# Changing a nanobody's interface with beta-D-galactosidase

The target, beta-D-galactosidase from Selenomonadaceae: MVLGKIKEVSSGFTKFPEAIRKALFFLAEHNFNEMKDGTYPIDGKNSYAILQRYTTRLPESGKPEAHRQYVDIQYMVRGQEELGWCPLNPELIEVAPYDIDKDIVFYERLVPGSSVVLDEGTFAVLYPADVHRPCGSLDGKLAPVTKVVVKIAVDYIK

The starting nanobody: EVQVVESGGGLVQPGGSLRLSCAASGFTLSSSSQSLGWYRQAPGNQHERVAIILNNGDIKYPDSVKGRFTISRDNAKNTGYLQMNSLKSEDTAVYYCATFRVVSRDGIEEYWGQGTQVTVSS

The site centers on two adjoining parts of the target. Along the loop from I93 to P97, the binder's CDR1 and CDR2 meet exposed backbone and small nonpolar side chains. CDR3 lies against target K63, K102 and F106, while framework residues reach target E108.

Every structure and effect described here comes from a structure prediction model, and none is measured. Numbering is sequential along each chain, not by an antibody scheme. Each mutant is made from the template, the best design so far.

## I108A

Binder I108, in CDR3, rests against target K63 and F106. What happens with alanine there?

Result: The mutant is predicted to bind far more weakly, and it has no reliable pose. Alanine is probably too short to cover the aromatic ring and the lysine's hydrocarbon stem.

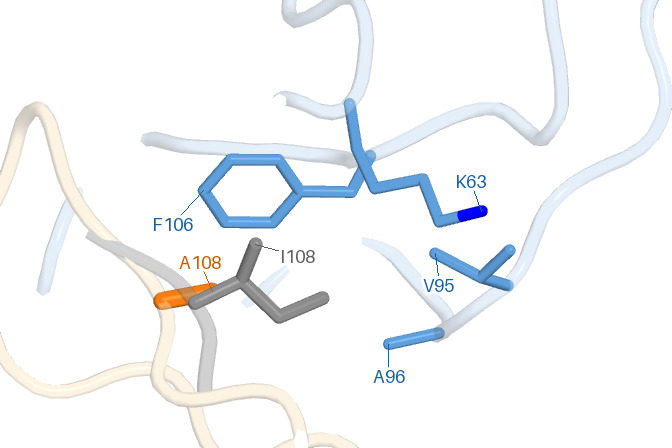
I108A beside target K63 and F106, with the old side chain gray, the new one orange and target residues blue. Only one of the repeated predictions is pictured each time, with dashes for its possible hydrogen bonds; a bond that most other predictions lack is treated as absent in the text.

## I52M

Binder I52, in CDR2, touches target V95. How does methionine compare?

Result: Predicted affinity is essentially unchanged, and the template keeps isoleucine. Methionine also reaches V95, which suggests that either nonpolar side chain can supply this contact.

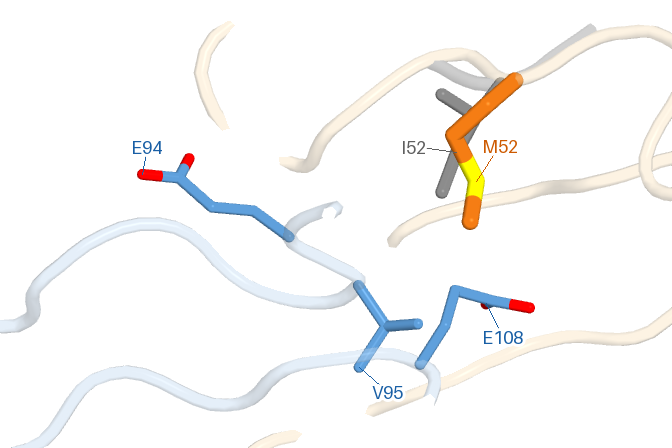
I52M near target E94, V95 and E108.

## S104E

Binder S104, in CDR3, only grazes target K102 and I104. What does glutamate do here?

Result: The change is computed to be strongly unfavorable, leaving the binder's placement uncertain. Serine's faint contacts do not explain so large an effect, but a nearby lysine is evidently no guarantee that an acid will help.

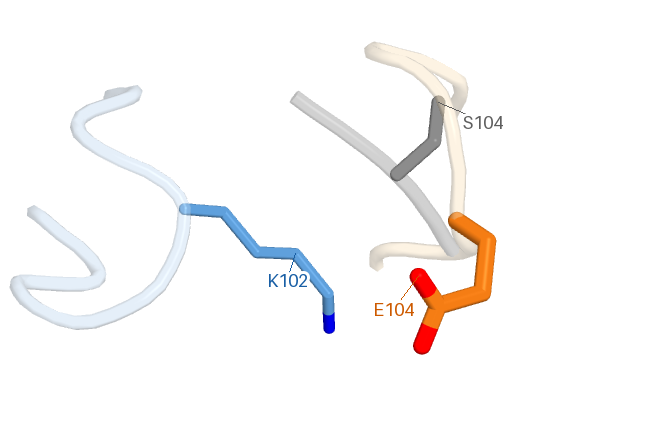
S104E beside target K102.

## L54N

Binder L54, in CDR2, lies across target E94, V95 and P97. How does asparagine fare?

Result: Predicted affinity increases greatly, and this mutant becomes the template. N54 keeps only the P97 contact. Binder N55 also leaves P97, and binder R49 loses its hydrogen bond to the E94 backbone. These losses do not explain the gain, though a polar side chain may suit the edge of the charged E94 better than leucine does.

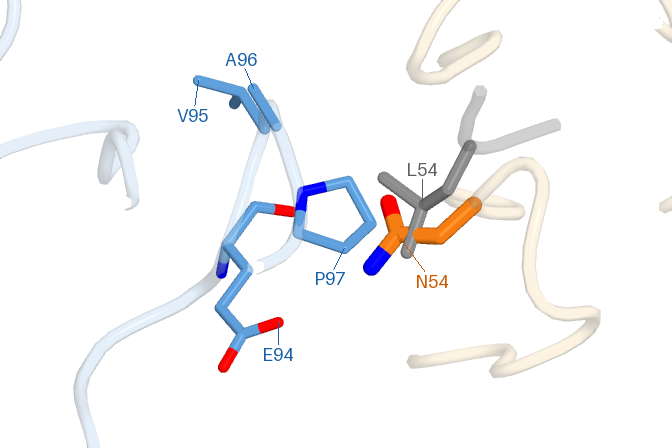
L54N along target E94, V95, A96 and P97.

## N54Y and V102D

Binder N54 touches target P97, and binder V102, in CDR3, sits against target K102 and F106. What follows from tyrosine at 54 with aspartate at 102?

Result: The pair ranks far worse, with no dependable pose, and is dropped. A carboxylate against F106 could be costly because it must shed water, but this mutant alone cannot separate the two changes.

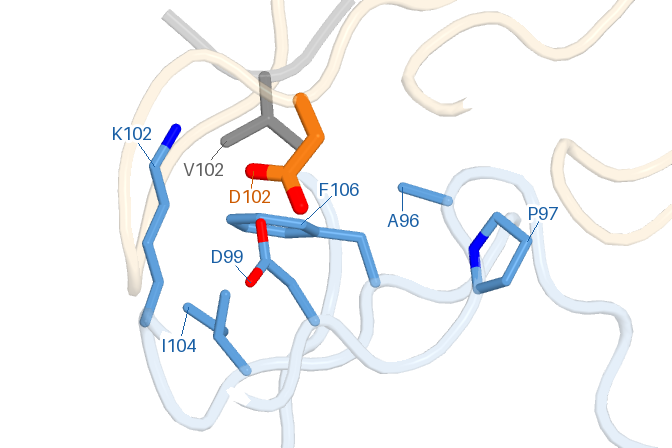
V102D laid onto the template's pose, near target D99, K102 and F106.

## F100V

Binder F100, in CDR3, contacts target K63 and V95. What is the effect of valine?

Result: The mutant ranks about level, so phenylalanine stays. V100 touches V95 but not K63, and binder V102 loses contact with target F106. The aromatic ring appears dispensable when a nonpolar side chain still meets V95.

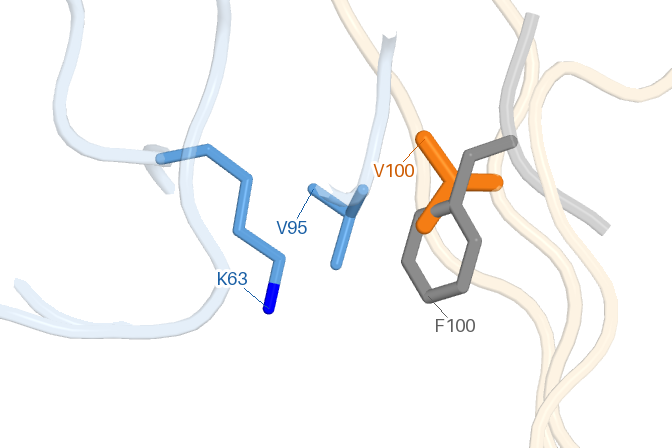
F100V with target K63 and V95.

## D106S and I108L

In CDR3, binder D106 brushes target E65, I104 and F106, while binder I108 rests on target K63 and F106. How do serine at 106 and leucine at 108 fare together?

Result: The mutant is expected to be a stronger binder and becomes the template. Both new residues keep their predecessors' contacts. Removing a negative charge near E65 may help, or leucine may fit more comfortably, but neither change is tested alone.

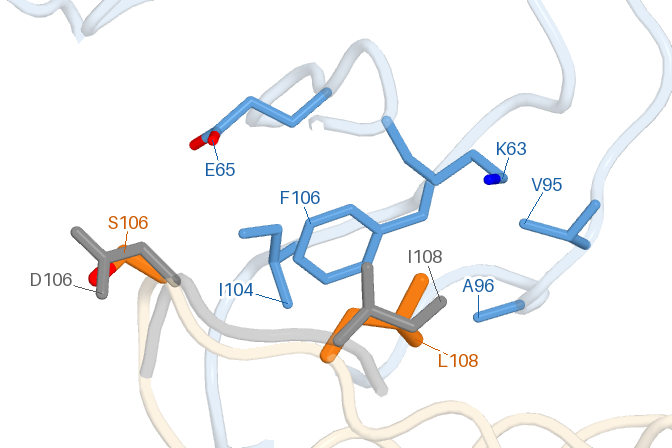
D106S and I108L near target K63, E65, I104 and F106.

## Q34Y

Binder Q34, in CDR1, lies against target A96 and P97. What does tyrosine do in its place?

Result: Predicted affinity decreases, and glutamine stays. Y34 makes no lasting contact with the target, although binder V102 gains one with target D99. The rigid ring may be unable to settle where the flexible glutamine does.

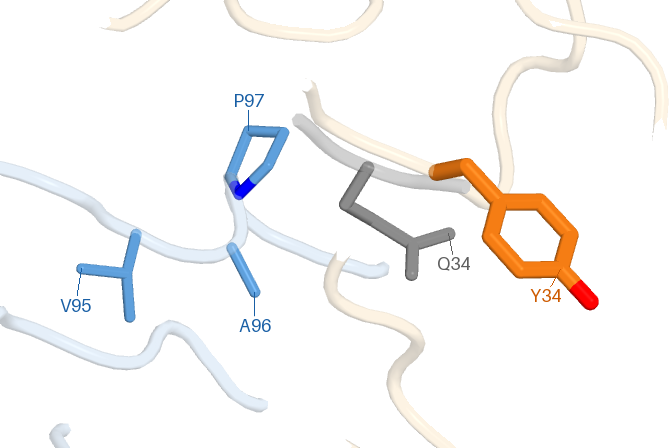
Q34Y beside target V95, A96 and P97.

## L108D

Binder L108 covers target K63 and F106. How does aspartate compare?

Result: The mutant is expected to be a much weaker binder and cannot be placed with confidence. Aspartate could in principle pair with the lysine, but this position seems to need nonpolar bulk, as I108A also suggests.

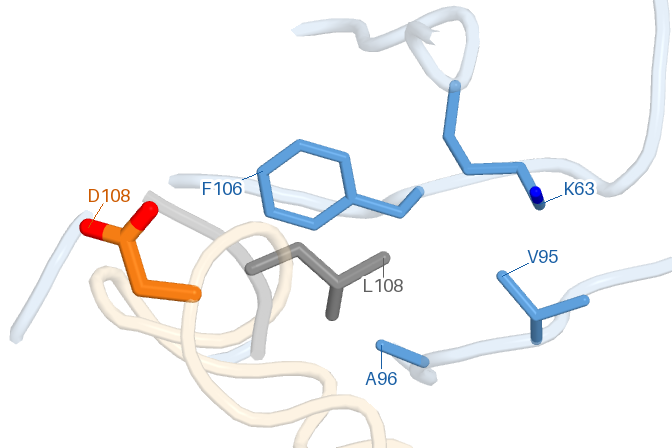
L108D laid onto the template's pose, near target K63 and F106.

## N54Y

Binder N54 contacts target P97. What happens when tyrosine comes in as the only change?

Result: The mutant is predicted to bind more tightly and becomes the template. Y54 lies against target E94 and P97 and hydrogen-bonds to the E94 backbone, while binder I52 loosens from target V95. Tyrosine probably helps by combining a flat surface for the proline with a polar tip. This also points to V102D as the likelier problem in the earlier pair, although the template has since changed.

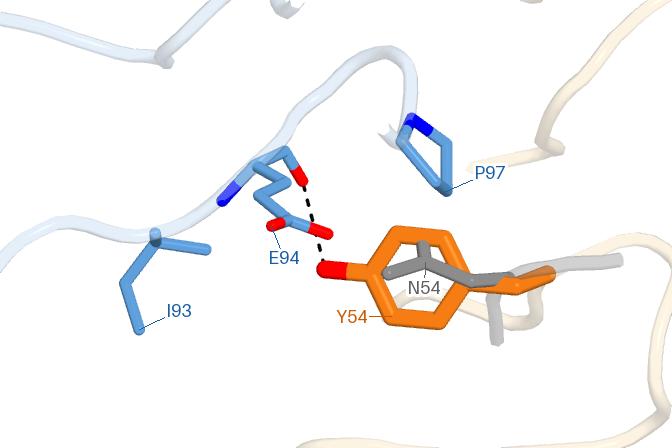
N54Y beside target I93, E94 and P97.

## L108M

Binder L108 sits against target K63 and F106. What is the effect of methionine?

Result: The change is computed to be highly unfavorable, even though M108 keeps both contacts and adds target V95. Elsewhere, binder S35 loses its hydrogen bond to the V95 backbone, and binder Q34 and R49 leave target A96 and I93, respectively. In exchange, binder Y39 hydrogen-bonds to target E108, and R49 to the target's E94 backbone. The longer, unbranched side chain may shift the binder toward its framework contacts at the expense of CDR1.

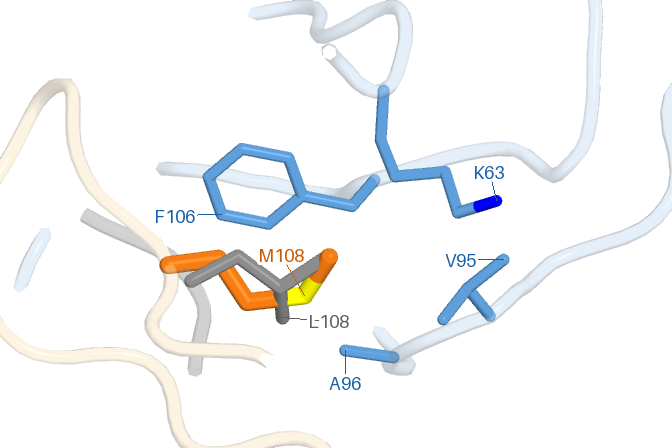
L108M among target K63, V95, A96 and F106.

## Q34F and S35Y

In CDR1, binder Q34 touches target A96, and binder S35 hydrogen-bonds to the backbone of target V95. How do phenylalanine at 34 and tyrosine at 35 fare?

Result: The pair ranks far worse and yields no trustworthy pose. Two rings probably crowd a place where serine comes close to the target's backbone, though their separate shares are unknown.

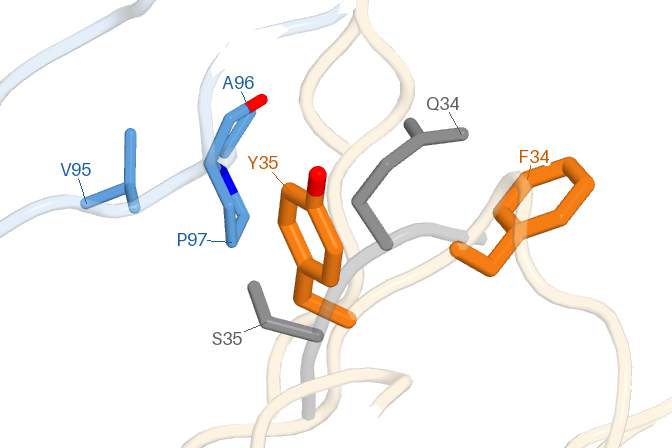
Q34F and S35Y laid onto the template's pose, beside target V95, A96 and P97.

## Y54F and G107Y

Binder Y54 touches target E94 and P97 and bonds to the E94 backbone, while binder G107 skims target F106. What follows from phenylalanine at 54 with tyrosine at 107?

Result: Predicted affinity decreases sharply. F54 touches the target from E94 through P97 but makes no hydrogen bond, and Y107 still only skims F106. The shift from CDR1 to framework contacts seen with L108M recurs. The missing hydroxyl, the loss of glycine's flexibility in CDR3, or both could be responsible.

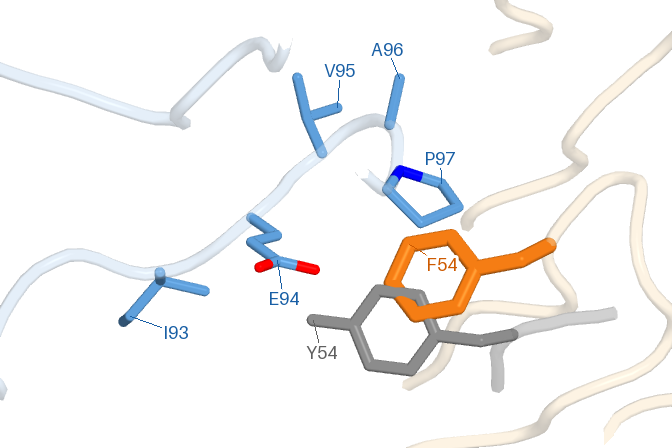
Y54F along the target loop from I93 to P97.

## I52F and S106Q

Binder I52 now only grazes target E94 and V95, and binder S106 lightly meets target E65, I104 and F106. What do phenylalanine at 52 and glutamine at 106 do?

Result: The mutant is predicted to bind much more weakly. F52 rests on V95 and Q106 hydrogen-bonds to target Q52, but the same shift away from CDR1 appears. One or both larger side chains may gain local contacts at the cost of the overall fit.

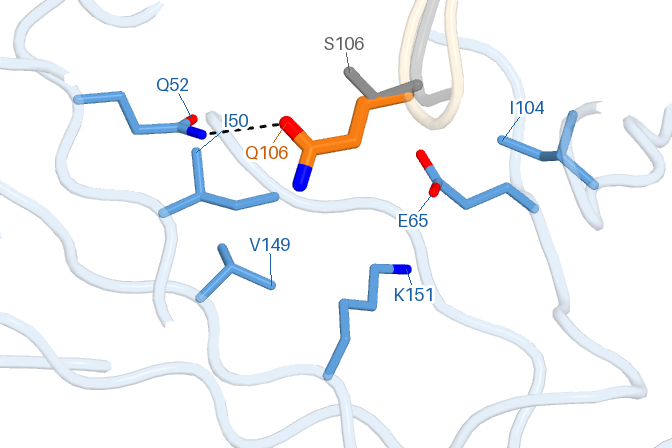
S106Q near target Q52, E65 and I104.

## E110D

Binder E110, in CDR3, lies against target K63 and forms a salt bridge with it. How does aspartate compare?

Result: The mutant ranks far worse. D110 has no stable contact with the target, and CDR1 contacts again give way to framework ones. The charge is the same, so the likely issue is reach: aspartate is one methylene shorter.

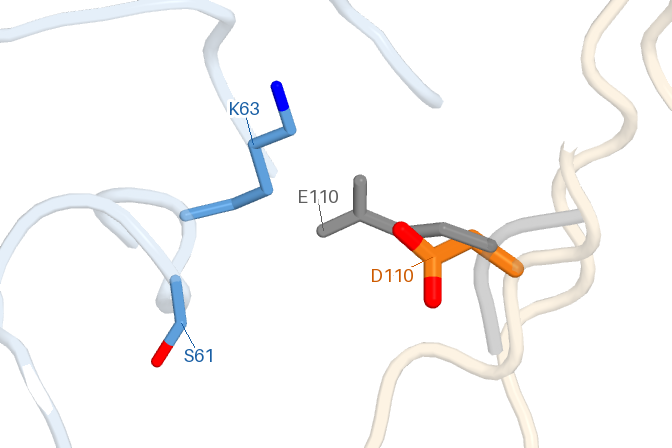
E110D near target S61 and K63.

## Y54L and L108F

Binder Y54 meets target E94 and P97, and binder L108 meets target K63 and F106. What happens with leucine at 54 and phenylalanine at 108?

Result: The pair is computed to be very unfavorable, and no convincing pose emerges. Leucine cannot make tyrosine's hydrogen bond, and phenylalanine may be too bulky at 108. Either could contribute.

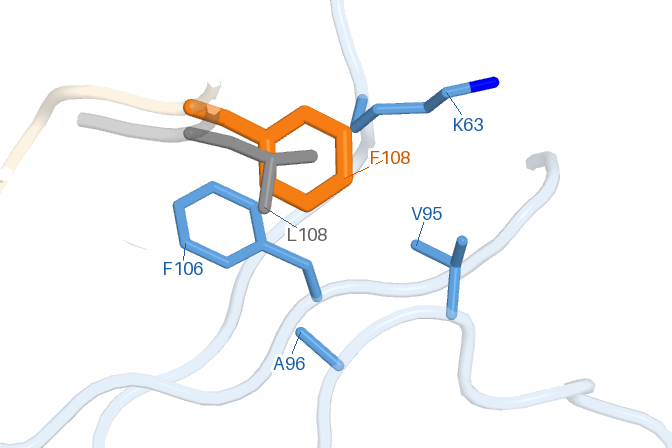
L108F among target K63, V95, A96 and F106.

## F100R

Binder F100 now rests on target V95. What is the effect of arginine?

Result: The mutant is expected to be a weaker binder. R100 still touches V95 but brings a positive charge close to target K63, which probably repels it. Binder Q34 leaves target A96, and the framework contacts rearrange around target I93, E94 and E108.

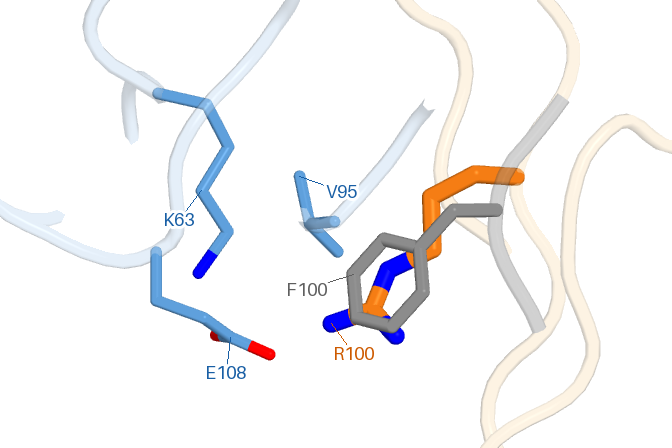
F100R near target K63, V95 and E108.

## The final design and what the target wants

The best design is the template carrying L54Y (by way of asparagine), D106S and I108L. It is predicted to bind far more tightly than the starting nanobody, and its interface is modelled with confidence.

Final sequence: EVQVVESGGGLVQPGGSLRLSCAASGFTLSSSSQSLGWYRQAPGNQHERVAIIYNNGDIKYPDSVKGRFTISRDNAKNTGYLQMNSLKSEDTAVYYCATFRVVSRSGLEEYWGQGTQVTVSS

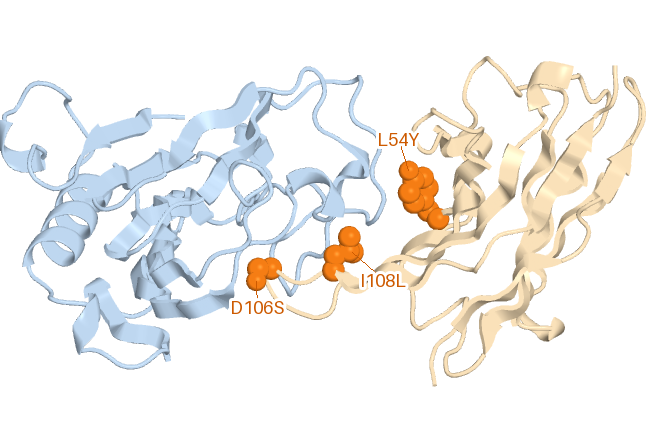
The final complex, with the target pale blue, the binder pale orange and side chains that differ from the start as orange spheres.

Along the target's I93 to P97 loop, the predictions favor hydrogen bonds to the backbone. Binder position 54 does best with tyrosine, which bonds to E94 and covers P97. Binder Q34 and S35 are best kept on target A96 and V95, without aromatic replacements. Binder 52 and 100 each tolerate another nonpolar side chain, but a positive charge at 100 is disfavored.

Around target K63 and F106, the predictions favor leucine or isoleucine at binder 108, over a small, charged or unbranched residue, and glutamate at 110, long enough for the salt bridge. Binder V102 and R105 on target K102, and the salt bridge from binder R49 to target E108, complete the interface. Mutants that add an acid at binder 102, 104 or 108 all rank far worse, despite the neighboring lysines. New contacts are no assurance of higher predicted affinity either, since mutants that gain framework hydrogen bonds while loosening CDR1 consistently rank worse.